Interviewer: The target is a DUF6036 domain-containing protein from Candidatus Giovannonibacteria.

Target sequence: MEEIDPQHLLKKVTEILEILKIPYAITGGMAIYIWGRPRFTADIDIIIELREKDIVLLMRALKQIDEDGYVDANAMHRAIEKRGEFNFIDNVSGVKVDFWVIGDDEFARLKLKRRIPKMILGEEAYFLSPEDLILSKLLWAKDSGSELQLKDVESILKFQEKLDLEYIRKWASVHDTLSTFEELLKKRLRS

Starting minibinder: MSKKEKEDRFFYGLIEVVVEHYIKDEELREEMAKLVKKLKKNKNLGKNRKKLRKLIGEAIEEGKIKEDDPELGKAILKTLAAMLKELEEEDQ

In silico complex, binder last:
């Protein structure tokens, strides 16, 4: 009957992914906690490289966290096909893990290659690099219009002293988010 | 149940999932499942962890791993065996 908090759920999920050899990186609000202004979030966002043959094994492993937890094989299949998302929801706490299935394009591979280990609850877990988090949030803001995504980019720019700006500019140009990035970068310099 | 016992029980559950998925030999799977059940009940932890680790090693050495990704299955099983050995050493 003990509630699982988001950090303990994250630890169990990353342990599963490490044991099963499924490449991953933590993104979203928890990555902002690491790279930007700390803010509390209940949501756990993880990009993964998931194959069709891994679906049943991953589902069974996630059920070890919570036998009554929600995960749907058809959603996992669709996420692989469409480079979309599927969820795990811990039944007791209601905490949700959003898994974002990546494709095999150059930027997707770079995000996993460039992932950075950080300690959480005494174990290493892998996070998106601050540059790739910026790039991912710029894309999300472009697609959604979300002001929160841009505020997160501002936060990363404020708190990170040594960013690979050439790398960010290259991919922002490819993603058609360069003008937005430059505007936010200029805003940091005036503050 | 202590926090450590809950974490160990979670780990034994992952072993059970992996064994069911990757171990080809039915008798070996059943023997491993019995050991996992004993471990979940905290029965003879040192002895049963060691037995389970040795059976995992046997499966690897003797090619008793399902054909549909045997190199990945081997890598996963080696990781689990190493983690069991660490637990055995904590009891020393």
């Amino acid at each position: 009957m003990e509630e699982i908090d988001p950090q303990h759920l994250l630890k169990k999920v990353t342990e599963i992914l490490e044991i099963l050899k499924i490449p991953y990186a933590i993104t979203g609000g928890m990555a902002i906690y690491i790279w930007g202004r700390p803010r509390f979030t209940a949501d756990i966002d993880i990009i993964i490289e998931l194959r069709e043959k891994d679906i049943v094994l991953l589902m069974r492993a996630l059920k070890q966290i919570d036998e009554d937890g929600y995960v749907d094989a058809n959603a996992m299949h669709r996420a692989i096909e469409k480079r979309g998302e599927f969820n795990f929801i811990d039944n007791v706490s209601g905490v949700k893990v959003d898994f974002w299935v990546i494709g095999d394009d150059e930027f997707a591979r770079l995000k996993l290659k460039r992932r950075i280990p950080k300690m959480i609850l005494g174990e290493e877990a892998y996070f998106l690099s601050p540059e790739d988090l910026i790039l991912s949030k710029l894309l999300w803001a472009k697609d959604s219009g979300s002001e929160l995504q841009l505020k997160d980019v501002e936060s990363i720019l404020k708190f990170q002293e040594k960013l690979d700006l050439e790398y960010i500019r290259k991919w922002a140009s490819v993603h058609d988010t360069l003008s937005t990035f430059e505007e936010l970068l200029k805003k940091r310099l005036r503050s | 149940m202590s926090k450590k016992e809950k974490e160990d029980r979670f780990f034994y559950g992952l072993i059970e999932v992996v064994v069911e998925h990757y171990i080809k030999d039915e008798e070996l799977r059943e023997e491993m499942a019995k050991l996992v059940k004993k471990l979940k009940k905290n029965k003879n932890l040192g002895k049963n962890r060691k037995k389970l680790r040795k059976l995992i090693g046997e499966a690897i050495e003797e090619g008793k791993i399902k054909e549909d990704d045997p190199e990945l299955g081997k890598a996963i099983l080696k990781t689990l065996a190493a983690m069991l050995k660490e637990l055995e050493e904590e009891d020393q």

Designer: All structures and binding effects here are computed predictions and should not be taken as measurements.

Interviewer: Is predicted binding worse or better with E7L+F10W+H21I?

Designer: Far worse. In the starting binder, helix 1 uses Glu7 for a salt bridge to the target's Lys11, while Phe10 and His21 meet target residues including Ile16, Ile65 and Leu57. The mutant docks differently: Leu7 has no steady partner, Trp10 lies against the target's Pro6, Ala42 and Val95, and Ile21 against its Ile34 and Lys118. No single mutation can be blamed, and the start remains our reference.

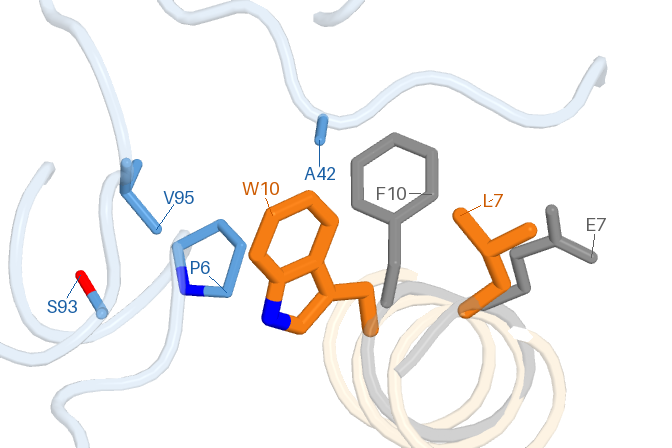
F10W and E7L near target Pro6, Ala42, Ser93 and Val95, with the old binder laid onto the new pose (old side chains gray, new orange, target blue). Each close-up shows one of several predicted models, with close polar atoms joined by dashes; some don't hold up in repeat predictions, and the text doesn't count them.

Interviewer: Is modelled binding diminished in the L72T mutant?

Designer: No, it is enhanced, and this becomes the reference. Leu72, in helix 4, rests against the target's Lys21. Threonine only grazes target Leu20, Lys21 and Arg51, but the binder's Ala75 now reaches Lys21. The smaller side chain may let the helix settle closer.

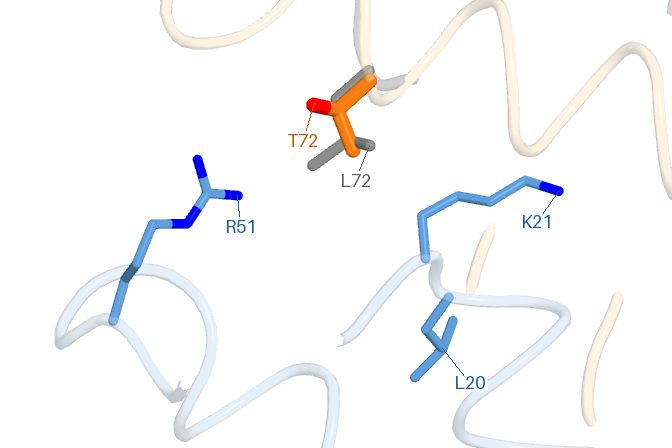
L72T beside target Leu20, Lys21 and Arg51.

Interviewer: How does I15A+K50R+T72K affect the computed favourability of binding?

Designer: It is about the same, so the reference stays. Binder positions 15 and 50 have no steady target contact before or after. Lys72 hydrogen-bonds to the target's Lys21 backbone and pairs with its Asp54, but sits near the like-charged Arg51, and the binder's Leu80 loses target Ile19. Gains and costs may cancel.

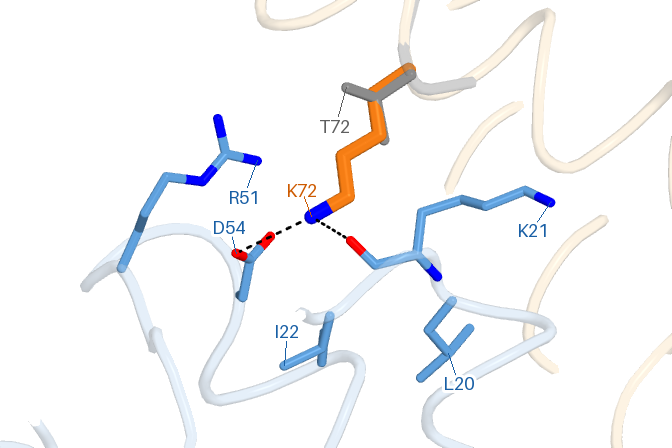
T72K among target Leu20, Lys21, Ile22, Arg51 and Asp54.

Interviewer: In what direction, if any, would I76F move predicted binding?

Designer: Sharply downward. Ile76, in helix 4, sits against the target's Ile19 and Leu20. Phenylalanine also reaches its Lys21 and Leu57, but the binder's Tyr22 loses Leu57, and its loop residues Asp68 and Asp69 lose bonds to target Lys53 and Arg51, respectively. The ring seems to push its neighbours out of place.

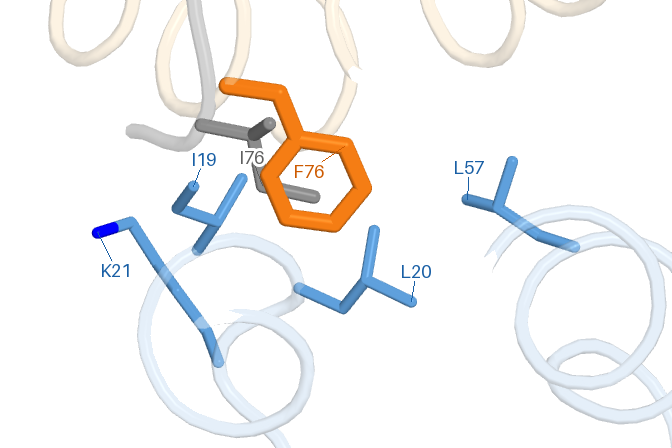
I76F with target Ile19, Leu20, Lys21 and Leu57.

Interviewer: Does I76V raise, lower or preserve expected binding?

Designer: It preserves it, and the reference keeps Ile76. Valine holds the target's Ile19 and Leu20 and adds Lys21, so isoleucine's extra carbon appears dispensable.

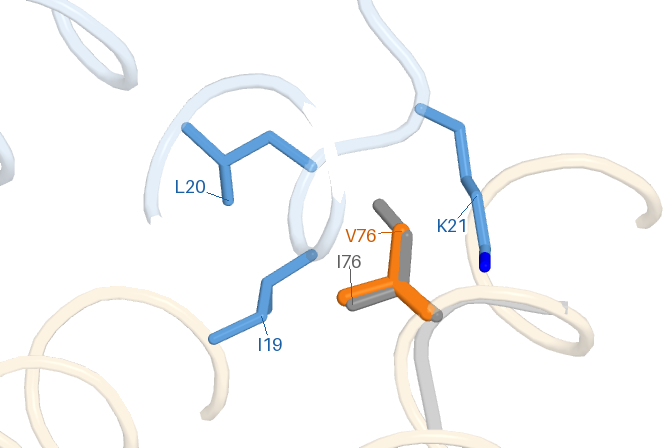
I76V with target Ile19, Leu20 and Lys21.

Interviewer: Can I order V18L+T72M+M83F and expect to keep binding?

Designer: No, predicted binding drops steeply. Leu18 in helix 1 engages the target's Leu20 and Leu57, where valine only brushes Leu20. Met72 meets target Lys21, and Phe83 keeps methionine's contact with Ile19. The binder's Glu20 gains a salt bridge to target Arg60, but Asp68 and Asp69 lose contacts with target Lys53. The combined bulk may unseat that loop.

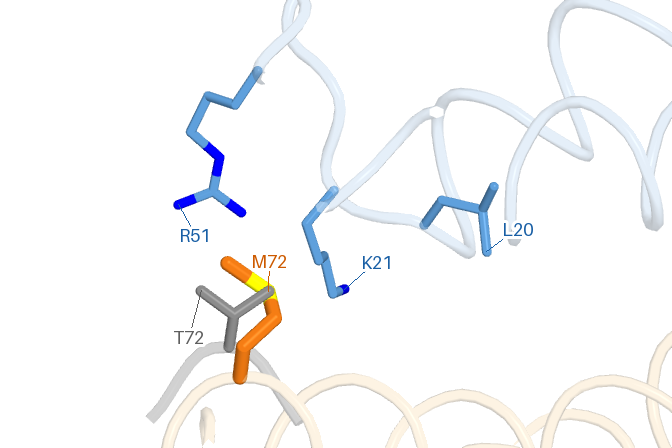
T72M beside target Leu20, Lys21 and Arg51.

Interviewer: Is computed binding better or worse with E20D+D68S+D69Q?

Designer: Much worse. Asp20 in helix 1 bridges to the target's Arg60, which glutamate scarcely reaches. However, Ser68 loses the backbone hydrogen bond with target Lys53, and neutral Gln69 gives up the salt bridges to Arg51 and Lys53. The binder's Ala75 also leaves target Lys21. Removing negative charge opposite a basic patch is a plausible cause.

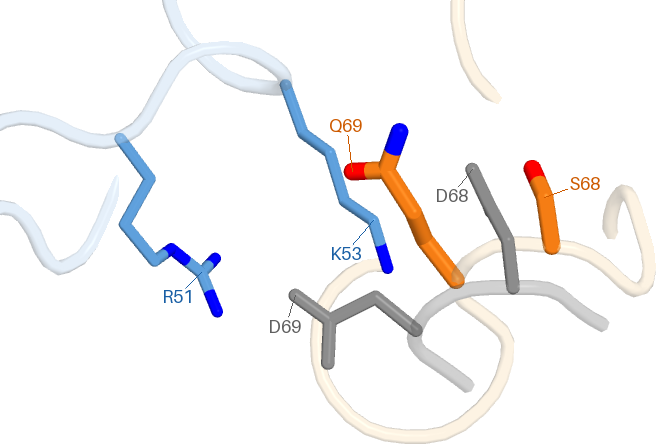
D69Q and D68S facing target Arg51 and Lys53.

Interviewer: Does the I76L mutant have diminished binding in the predictions?

Designer: Yes, greatly diminished. Leucine touches the target's Leu20 and Lys21 but lets go of Ile19. The binder's Leu80 loses Ile19 too, and Asp68 its bond with target Lys53, although Phe10 picks up target Glu15. Leucine is the same size as isoleucine, so shape probably matters: isoleucine and valine both branch next to the backbone, while leucine and phenylalanine do not.

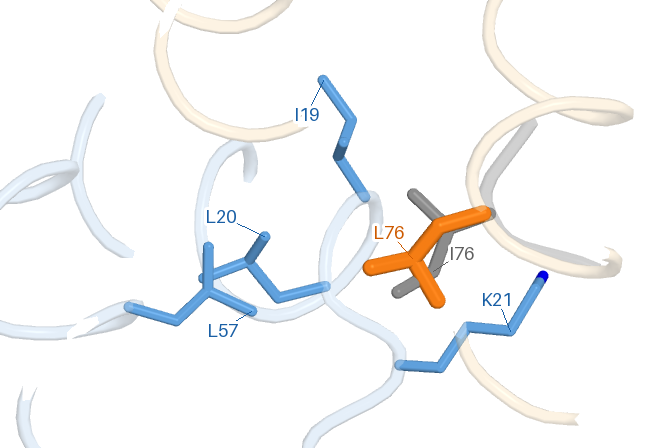
I76L with target Ile19, Leu20, Lys21 and Leu57.

Interviewer: What does L14I+I76V+M83R do to the modelled favourability of binding?

Designer: It goes up, making this the reference. Ile14 in helix 1 keeps leucine's contacts with the target's Ile16, Ala61 and Gln64 and adds Ile19, which the binder's Phe11 now reaches too. Val76 again adds target Lys21. Arg83 in helix 4 trades methionine's contact with Ile19 for a salt bridge to target Glu15. Since I76V alone is neutral, the gain probably involves one or both of the others.

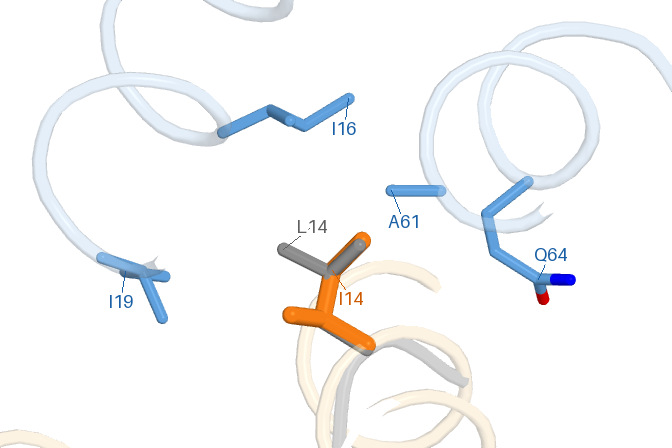
L14I among target Ile16, Ile19, Ala61 and Gln64.

Interviewer: Which way, if at all, would D68Y shift expected binding?

Designer: It stays put, and so does the reference. Tyrosine, like aspartate, makes a backbone hydrogen bond with the target's Lys53, and also leans against that residue. Negative charge at this loop position seems optional.

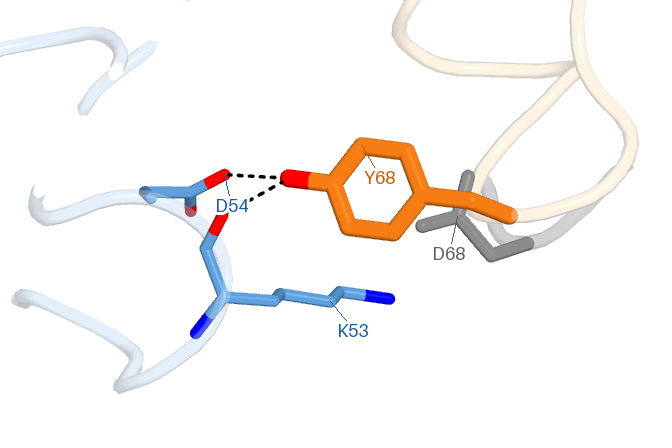
D68Y near target Lys53 and Asp54.

Interviewer: Is predicted binding raised, lowered or preserved by F10E?

Designer: Preserved, and we keep Phe10. Its ring lies against the target's Lys12, Ile16, Gln64 and Ile65, whereas glutamate forms a salt bridge to Lys12. The binder's Ile14 and Val17 lose some contacts, though Val17 gains target Leu57. The charge pair may compensate for the lost packing.

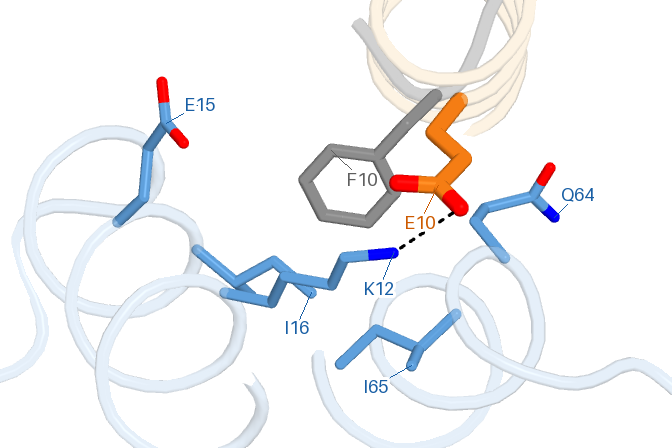
F10E with target Lys12, Glu15, Ile16, Gln64 and Ile65.

Interviewer: Could I order V76I+L80F+R83K without an expected loss of binding?

Designer: No, binding likely drops. Ile76 and Phe80 both still touch the target's Ile19, but Lys83 fails to hold the salt bridge to its Glu15. The binder's Phe11 loses Ile19, and positions 75 and 76 lose target Lys21. The missing bridge may contribute, as may crowding by Phe80.

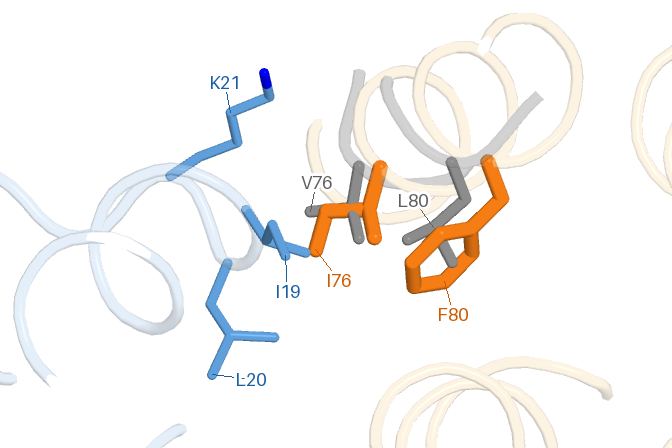
V76I and L80F beside target Ile19, Leu20 and Lys21.

Interviewer: Is modelled binding worse or better with A75Q?

Designer: Neither, so Ala75 stays. Both side chains rest against the target's Lys21 from helix 4, and glutamine's polar end finds no new partner.

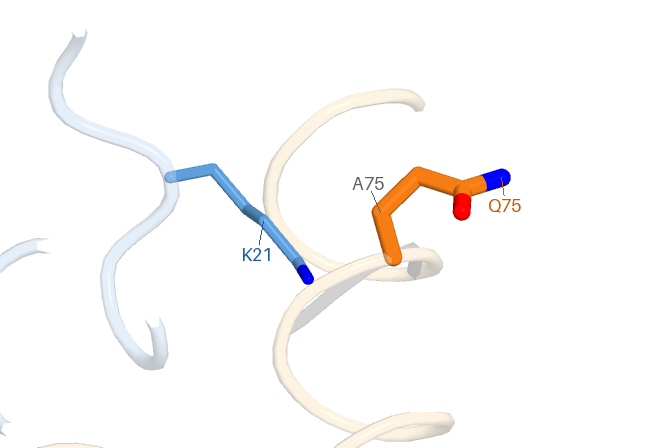
A75Q beside target Lys21.

Interviewer: Is computed binding diminished with F10Y+E20K+D69P?

Designer: Yes, it is diminished. Tyr10 keeps phenylalanine's contacts and hydrogen-bonds to the target's Lys12 backbone, while Lys20 loses glutamate's faint touch on target Arg60. Pro69 lies against target Arg51 but cannot form aspartate's salt bridges. The binder's Asp68 takes those over, at the cost of its backbone bond with target Lys53, and Phe11 loses target Ile19. The rearranged loop may be a poorer substitute, though these mutations cannot be separated.

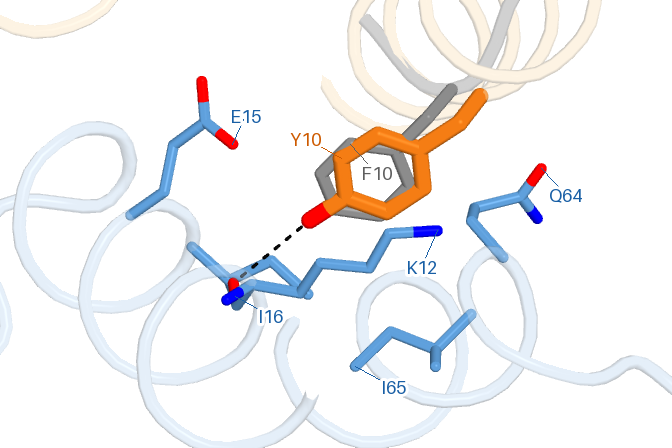
F10Y with target Lys12, Glu15, Ile16, Gln64 and Ile65.

Interviewer: How is the predicted favourability of binding affected by R83N?

Designer: It goes down. Short, neutral asparagine loses the salt bridge to the target's Glu15 and only skims Ile19. As the sole mutation, it suggests that arginine's reach and charge matter here.

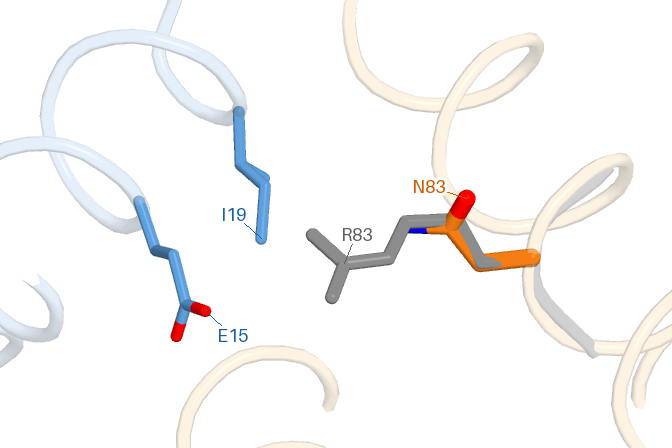
R83N near target Glu15 and Ile19.

Interviewer: Where, if anywhere, would V18D+Y22G+R83H move expected binding?

Designer: Far downward, and no reliable docking emerges, so the new contacts are unknown. In the reference, Val18 sits just by the target's Leu20, Tyr22 covers its Leu57, and Arg83 pairs with its Glu15. A charge beside a hydrophobic patch, a helix-weakening glycine and the loss of arginine could each contribute.

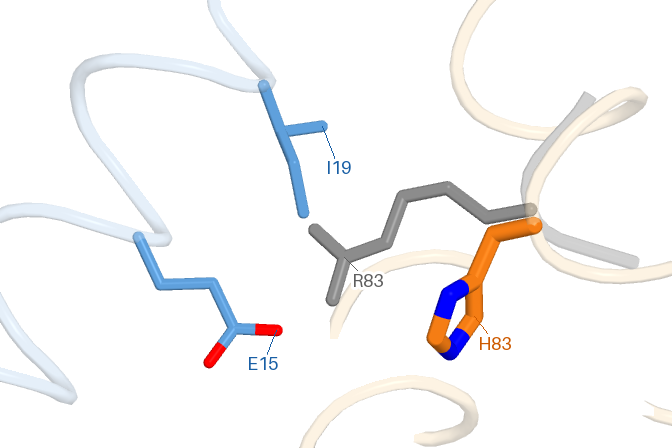
R83H near target Glu15 and Ile19, with the mutant laid onto the reference's pose.

Interviewer: Does H21Y raise, lower or preserve modelled binding?

Designer: It preserves it, leaving the reference unchanged. Tyrosine keeps histidine's contact from helix 1 to the target's Leu57 and adds a hydrogen bond to its Lys53 backbone. The contacts don't explain why that brings no gain.

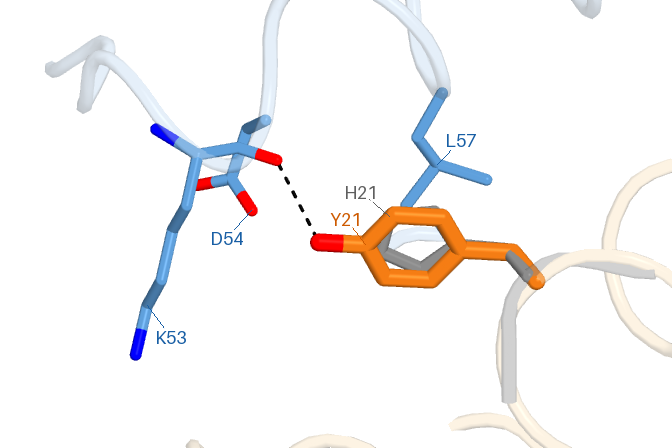
H21Y with target Lys53, Asp54 and Leu57.

Interviewer: Which design comes out best overall?

Designer: The one carrying L14I+L72T+I76V+M83R. Its predicted binding is far better than the start's, and its interface is modelled with confidence.

Final sequence: MSKKEKEDRFFYGIIEVVVEHYIKDEELREEMAKLVKKLKKNKNLGKNRKKLRKLIGEAIEEGKIKEDDPETGKAVLKTLAARLKELEEEDQ

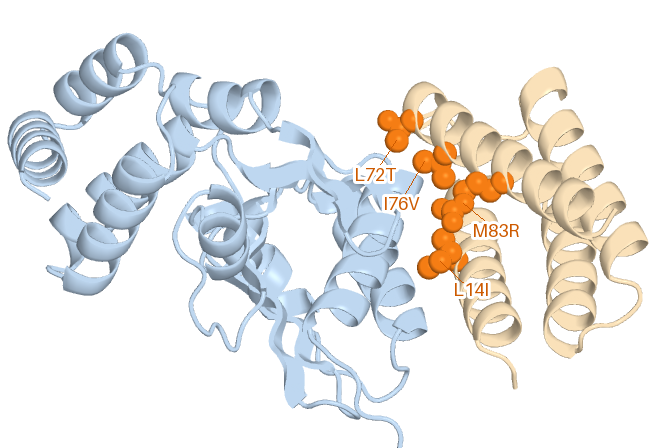
The whole final complex, with the target pale blue, the binder pale orange and side chains that differ from the start as orange spheres.

Interviewer: What does this target want from a binder?

Designer: The predictions favor a close hydrophobic fit over the target's Ile16, Ile19, Leu20, Leu57 and Ala61. Binder helix 1 supplies Phe11, Ile14, Val17, His21 and Tyr22, and helix 4 supplies Leu80 and a beta-branched valine or isoleucine at 76. Beside the target's Lys21, binder Thr79 makes a hydrogen bond, and threonine is preferred to leucine at 72.

Around that patch, they favor complementary charges: binder Arg83 for target Glu15, and probably Asp69 for Arg51 and Lys53. The binder's Glu7 also pairs with target Lys11, though it is never changed alone. Binder positions 10, 21, 68 and 75 each accept a substitution without gain.

They disfavor leucine or phenylalanine at 76 and asparagine at 83, along with combinations that add bulk at the interface or remove the charge at 69. An added contact is little help when it displaces those its neighbours already make.